A cysteine, the residue that NlpC/P60 enzymes typically use for catalysis, sits among tyrosines, histidines and serine-bearing loops at the site studied here. The target is an NlpC/P60 family protein from Nocardiopsaceae, possibly a single domain of it, and the binder is a helical minibinder of 73 residues. Every structure and outcome below is computed from models of the complex, not measured.

Target: MCAALSVAGLGGAAPAAAAQAKATKAVDFAKAQLGKPYRYGGNGPSSYDCSGLVKRSYRSAGVSLSRTTQAQYRQGRSVARSHLRPGDLVFFYRGPSHVGMYVGGGKMVHAPSSGKRIKVERMAGHYNGSMVGARRVA

Starting binder: DRAFFRRLRDIIEARKGEISEPVHDRVMHEIFMALHDPGATVEVFLAIVRMLAEENEDVVRAARRAYREYRRQ

The two are predicted to dock like this:
């Protein structure tokens, strides 16, 4: 099929554009959950835990993720911290025990812990020293 | 409140083999967050108890004993 010459100008960009569109949808979904409470085991729509928010956000984009933080850490491809893009999953602490979704500018959207609400915050302070890796799942 | 969460951390670490790794890691994360951003002590403790109750009653009992001792002080 010789349409590949037209698509070859788009071919290298088209898979990247589709992946970016999915990541954007997931980020938009997660940001729409701002202010909702963290709850251990939460899957939405009223409350989420860290991996529940990530899973539900990517489901809105047609990407299937595992339920647990540890299983999510084994999905997709590894991403160096210096190469993070919005929608990449960022993982923290031993296990890892926590996951957020990178939104650019050194910030993530996440469901932090009991007694707190879904928020966007800088990956600074104790997050900066405890990041164990990142995954690109779209 | 920090003294309580330090005590709870020690209990959970000593009993690591009695708890599945994912639950142990999540409980330790909850404790870590409470130590760095205190407040809502009862809410955090009850969340930890719920996590532990799915795993091992002896660990729950130890955590509750530590909480009772904290409340008496």
């Amino acid at each position: 099929m010789c349409a590949a010459l037209s698509v070859a100008g788009l071919g290298g960009a088209a898979p990247a554009a589709a992946a970016q569109a999915k990541a954007t949808k997931a980020v938009d979904f997660a940001k729409a959950q701002l202010g909702k409470p963290y709850r251990y085991g939460g899957n939405g729509p009223s409350s989420y835990d860290c991996s529940g928010l990530v899973k539900r956000s990517y489901r809105s984009a047609g990407v299937s993720l595992s339920r647990t933080t540890q299983a999510q850490y084994r999905q997709g491809r590894s991403v160096a911290r210096s190469h993070l893009r919005p929608g990449d999953l960022v993982f923290f602490y031993r296990g890892p025990s926590h996951v957020g979704m990178y939104v650019g500018g050194g910030k993530m959207v996440h469901a932090p812990s009991s007694g707190k609400r879904i928020k966007v915050e800088r990956m600074a302070g104790h997050y900066n020293g405890s990041m164990v890796g990142a995954r690109r799942v779209a | 409140d920090r003294a309580f969460f330090r005590r709870l951390r020690d209990i959970i670490e000593a009993r690591k083999g009695e708890i599945s790794e994912p639950v142990h890691d999540r409980v330790m994360h909850e404790i870590f967050m409470a130590l760095h951003d205190p407040g809502a002590t009862v809410e955090v403790f009850l969340a930890i108890v719920r996590m532990l109750a799915e795993e091992n009653e002896d660990v729950v009992r130890a955590a509750r004993r530590a909480y009772r001792e904290y409340r008496r002080q």

The binder meets the site mainly through its second helix. Each mutant is built on the running best and compared with it.

The first mutant is D37M/E43N. Binder D37, in the loop after helix 2, forms a salt bridge with target K116, and E43 in helix 3 rests against target G115. The pair is predicted to make binding far weaker, and the starting design stays. The model cannot place the mutant reliably. Losing the charge that pairs with the lysine is a plausible cause, but neither swap is tested alone.

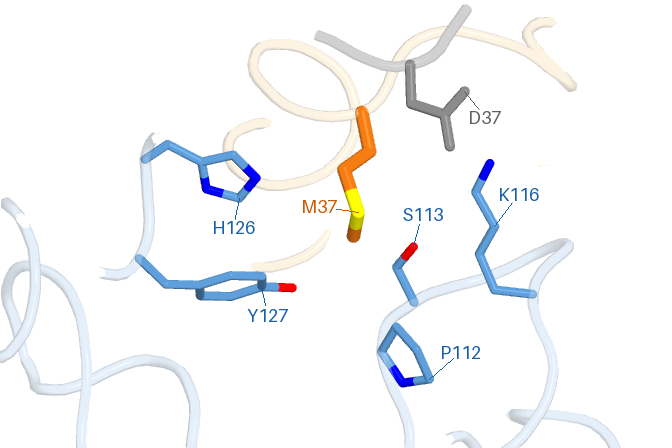
D37M near target S113, K116 and H126, with the old side chain in gray, the new one in orange and target residues in blue. These views use one predicted model apiece and draw its polar contacts as dashes; the text counts only contacts that most of the models share.

Next comes D25F/H29Y, both in helix 2. D25 makes a salt bridge with target R94, and H29 lies against target Y93 and H98. Of the two designs, the better predicted binder is the mutant, which becomes the running best. F25 lies along target R94 and G95, while Y29 keeps the histidine's neighbors and adds a hydrogen bond to the backbone of target P112. Binder K16 also no longer sits near the like-charged R94. The tyrosine's longer reach may help, though this comparison cannot divide the credit.

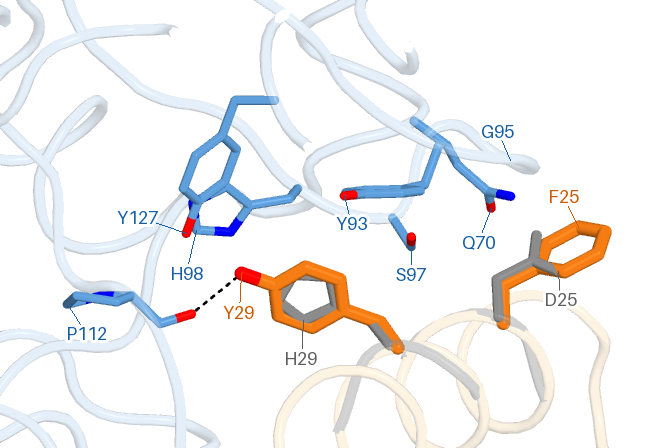
H29Y and D25F with target Y93, G95, H98 and P112.

F32R replaces a helix 2 ring that touches target Y93 and H126. Predicted affinity comes out about level, so F32 stays. The arginine keeps Y93 and loses H126, while binder Y29 gains a hydrogen bond to target Y127 and binder M33 reaches Y93. These gains may offset the loss.

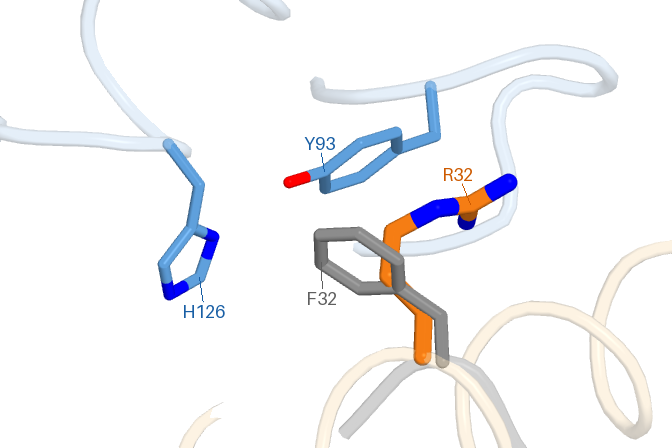
F32R beside target Y93 and H126.

F25M/Y29F/E30I/E43Y alters the residues lying against target R94 and G95, Y93 and H98, S113 and S114, and G115, respectively. Y29 also hydrogen-bonds to the target's P112 backbone, and E30 to S114. With these swaps installed, the binder is expected to be far inferior, and they are dropped. No dependable pose emerges. Phenylalanine and isoleucine side chains cannot make those hydrogen bonds, which may matter, but no single swap can be blamed.

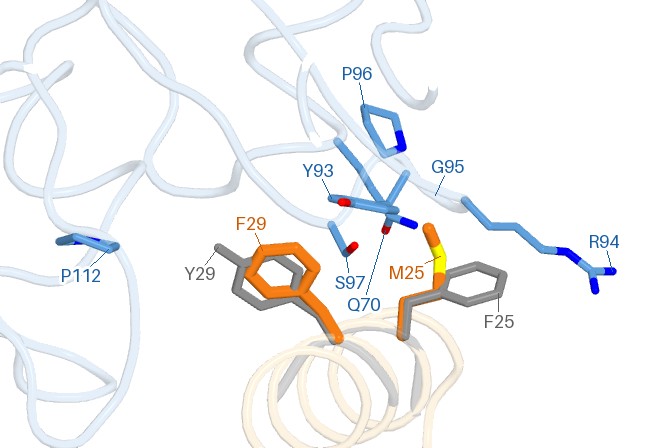
Y29F and F25M laid onto the earlier design's pose, near target Y93, R94, G95 and P112.

F32L returns to the ring that touches target Y93 and H126. Introduced into the running best, it produces essentially no net change in predicted binding and is not kept. Like arginine, leucine holds Y93 and gives up H126, with the same gains at binder Y29 and M33. Binder R26 also loses its hydrogen bond to target H98. Position 32 appears not to need an aromatic ring.

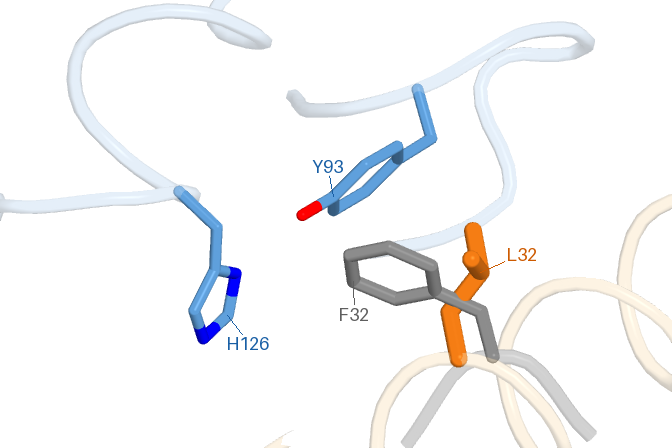
F32L beside target Y93 and H126.

R26K changes a well-connected helix 2 residue. The arginine touches target Y38 and Y40 and hydrogen-bonds to Y38, H98 and the backbones of S97 and P112. The swap makes predicted binding stronger and is carried forward. Lysine keeps the bonds to Y38 and the S97 backbone, along with the Y40 contact, but releases H98 and P112. In the resulting model, binder Y29 hydrogen-bonds to H98. The slimmer cation perhaps leaves the tyrosine more room, so a residue with fewer contacts can still fit better.

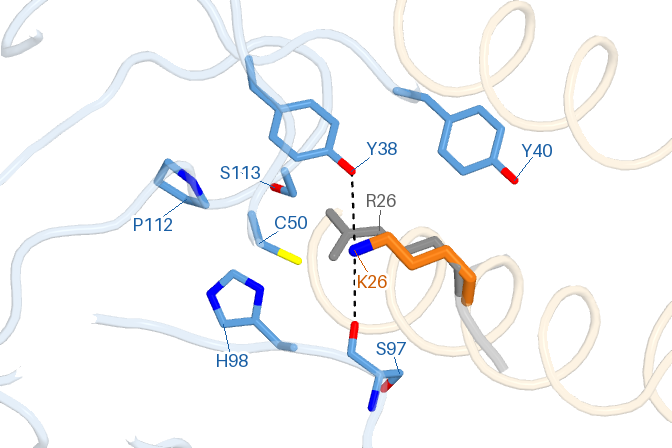
R26K among target Y38, Y40, S97, H98 and P112.

In Y29F/E30D/E43D/E54A, the starting points are Y29, bonded to target H98 and the P112 backbone, and E30, bonded to target S114. E43 touches target G115, and E54 in helix 3 only grazes target Y40. Of the two designs, the running best is by far the better predicted binder and stays. F29 touches target Y93 and S113 but loses the hydrogen bonds, and D43 and A54 make no lasting contact. Binder F25 also leaves R94 and G95, and V44 leaves S114. Since D30 preserves the S114 bonds, the missing hydroxyl and the shortened residue 43 are likelier suspects.

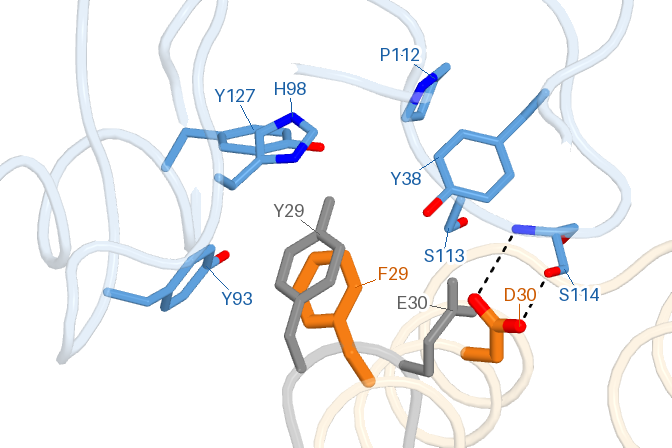
Y29F and E30D with target Y93, H98, P112, S113 and S114.

F25L/K26F/E30L/D37N touches much of the interface. F25 covers target R94 and G95, K26 bonds to target Y38 and S97, E30 bonds to target S114, and D37 pairs with target K116. Predicted affinity falls steeply, and the mutant is set aside. Its position on the target is uncertain. Putting hydrophobic groups where the target offers hydrogen-bond partners probably costs something, as may neutralizing D37.

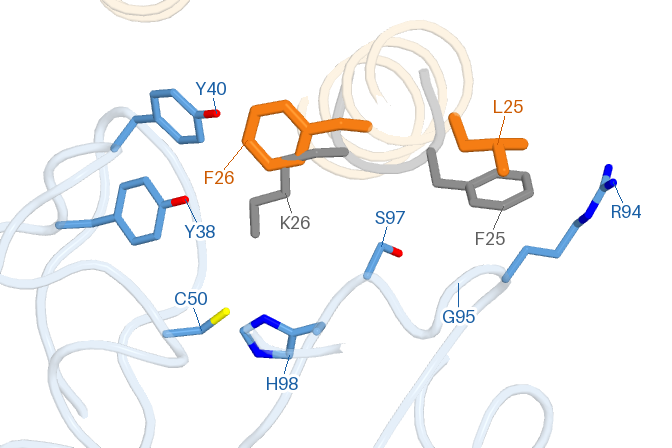
K26F and F25L laid onto the earlier design's pose, near target Y38, Y40, R94 and S97.

F25D restores the original aspartate in place of the ring against target R94 and G95. With it installed, the binder is expected to be roughly equivalent, so F25 stays. The salt bridge to R94 returns, the G95 contact goes, and binder K16 again sits near R94. The arginine seems to accept either a ring along its side or an acid at its tip. This suggests that H29Y supplied most of the earlier gain from D25F/H29Y.

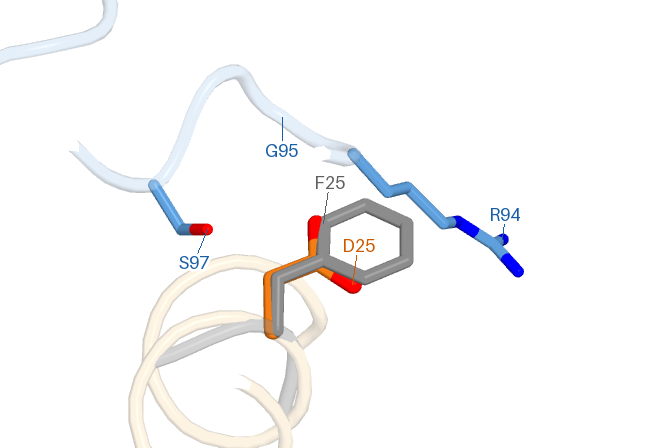
F25D with target R94, G95 and S97.

Y29H/M33Q/H36K/M51A follows. Y29 bonds to target H98 and P112, M33 touches target S113 and H126, H36 also touches H126, and M51 in helix 3 meets target Y40. Introduced into the running best, the set produces a loss in predicted binding and is not kept. The binder shifts, bringing H29 to target Y38, C50 and S97. Q33 bonds to target Y93 and Y127, and K36 forms a salt bridge with target E121. Meanwhile A51 loses Y40, and binder F25, K26 and F32 lose their links to R94, S97 and H126, respectively. The new polar contacts apparently do not repay the disturbed fit.

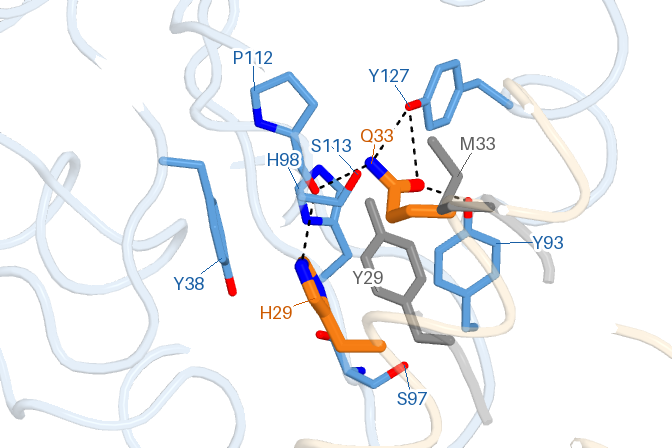
Y29H and M33Q among target Y38, Y93, H98, P112 and Y127.

P22M changes a proline early in helix 2 that only brushes target Q70. The swap makes predicted binding little different, and P22 stays. Methionine reaches target Q70 and G95, but binder K26 loses its hydrogen bond to target Y38, so the effects may cancel.

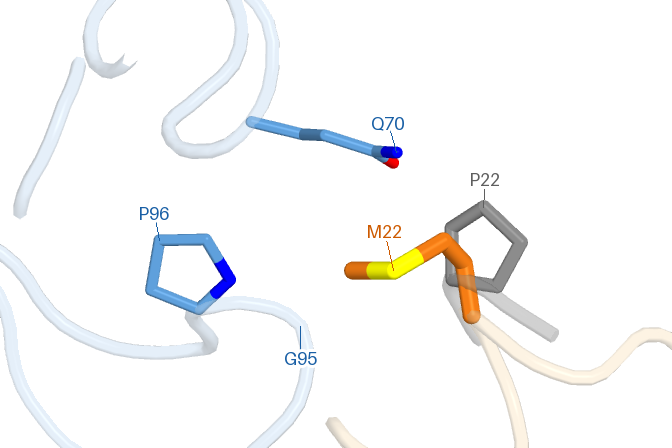
P22M near target Q70, G95 and P96.

D10G/M28L/A40H/E57P lies mostly away from the interface. D10, M28 and E57, in helices 1, 2 and 4, have no persistent target contact, and loop residue A40 just skims target G115. Of the two designs, the better predicted binder is the mutant, and all four swaps are carried forward. H40 settles against G115, whose lack of a side chain may let the ring approach closely. Binder P22 now rests on target Q70, although K16 is back near R94. The other swaps still make no contact and could act through the binder's fold, so H40 cannot take sole credit.

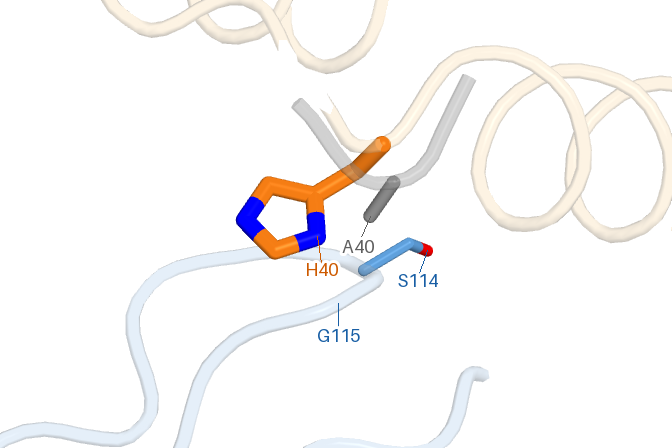
A40H beside target S114 and G115.

K26Y/Y29M replaces the lysine bonded to target Y38 and the S97 backbone, and the tyrosine bonded to target H98 and the P112 backbone. Predicted affinity goes down, and the running best holds. Y26 keeps touching target Y40 but bonds to T69 and Q70 instead, while M29 retains only target Y93. Binder M33 moves from target H126 to Y93 and Y127, and P22 leaves Q70. The new bonds probably do not replace those lost around H98.

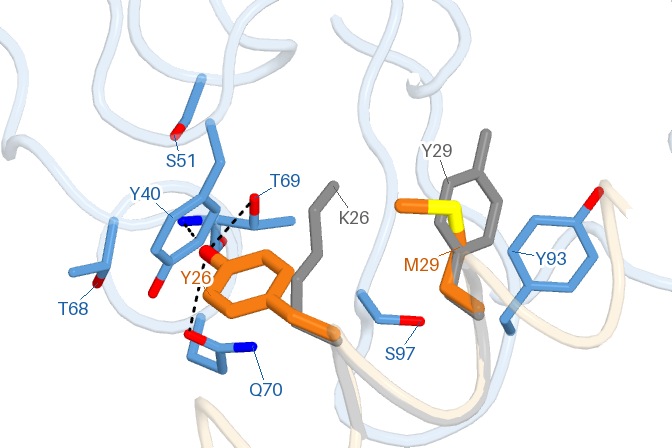
K26Y and Y29M with target Y40, T69, Q70, Y93 and S97.

E21N/P22Y/K26Y/E30H runs along helix 2. E21 has no regular target partner, P22 touches target Q70, K26 bonds to target Y38 and S97, and E30 bonds to target Y38 and S114. With these swaps installed, the binder is expected to be far inferior, and they are discarded. The model finds no trustworthy placement. Y26 still allowed a pose alongside M29, so the added rings at 22 and 30 may contribute, through crowding or loss of the glutamate's bonds.

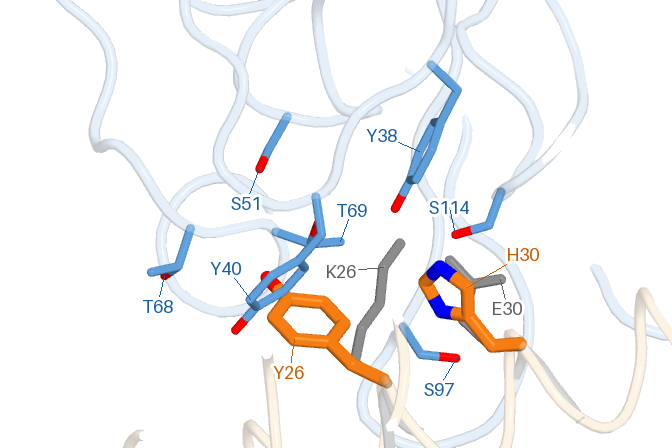
K26Y and E30H laid onto the earlier design's pose, near target Y38, Y40, S97 and S114.

P22S/F25D/M33Q/A34S makes the same helix more polar. P22 touches target Q70, F25 covers target R94 and G95, M33 lies against target S113 and H126, and A34 has no stable contact. Introduced into the running best, the set produces a loss in predicted binding and is dropped. S22 scarcely reaches Q70, D25 touches R94 without a salt bridge, and S34 contacts nothing steadily. Q33 keeps S113 but trades H126 for a hydrogen bond to target Y127. F25D alone was about neutral earlier, so reduced packing at 22 and 33 is a reasonable guess.

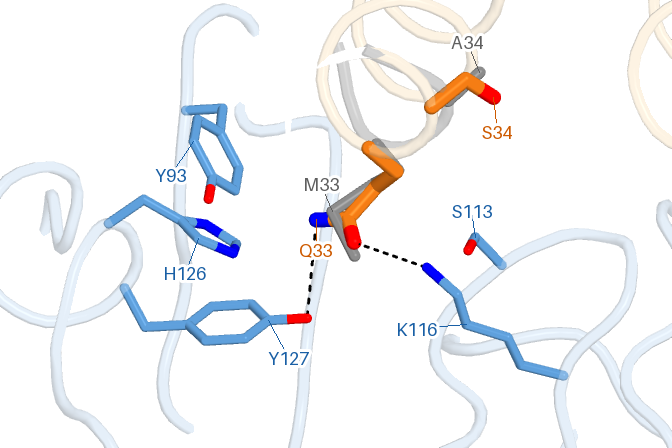
M33Q and A34S near target S113, H126 and Y127.

F25H/E30R/E43R/E54D replaces the ring against target R94 and G95, the glutamate bonded to target Y38 and S114, the glutamate at target G115, and E54, which has no lasting contact. The swaps make predicted binding far weaker and are not kept. No reliable pose is found. Reversing the charges that face the loop bearing target K116 may cause repulsion, though the swaps cannot be separated.

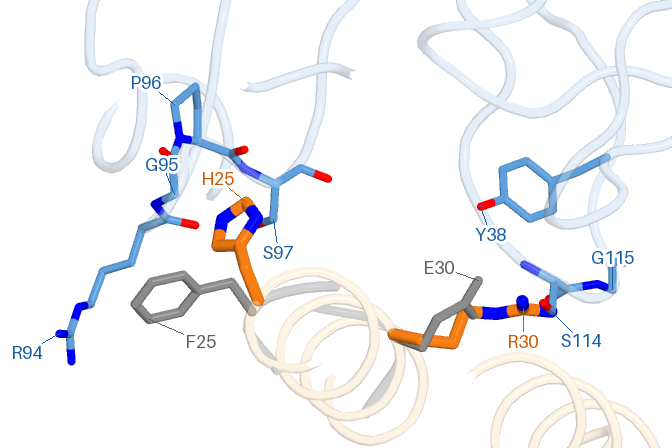
F25H and E30R laid onto the earlier design's pose, near target Y38, R94, G95 and S114.

The overall best carries D10G/D25F/R26K/M28L/H29Y/A40H/E57P. It is predicted to bind far better than the start, with a confidently modelled interface.

Final binder: DRAFFRRLRGIIEARKGEISEPVHFKVLYEIFMALHDPGHTVEVFLAIVRMLAEENPDVVRAARRAYREYRRQ

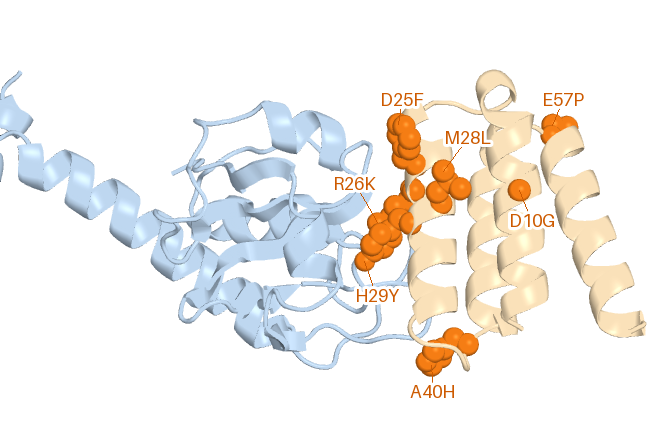
The final complex, with the target in pale blue, the binder in pale orange and side chains that differ from the start as orange spheres.

The predictions favor a binder whose second helix carries the interface. Position 26 does best with lysine, reaching target Y38, Y40 and the S97 backbone. Position 29 favors tyrosine, with its ring against target Y93 and H98 and hydrogen bonds to H98 and the P112 backbone. Methionine at 33 covers target S113 and H126, while M51 in helix 3 meets target Y40.

The target loop from S114 to K116 appears to want acids: E30 for hydrogen bonds, D37 for a salt bridge and E43 beside G115, where H40 also fits. Every mutant that changes 30, 37 or 43 is predicted to be far worse, although none of these positions is tested alone.

There is more freedom at 25 (phenylalanine or aspartate), 32 (phenylalanine, leucine or arginine) and 22 (proline or methionine). On the evidence of combined swaps, the predictions argue against rings at 26, losing the tyrosine at 29, glutamine at 33, and hydrophobic or positive side chains in place of the acids facing that loop.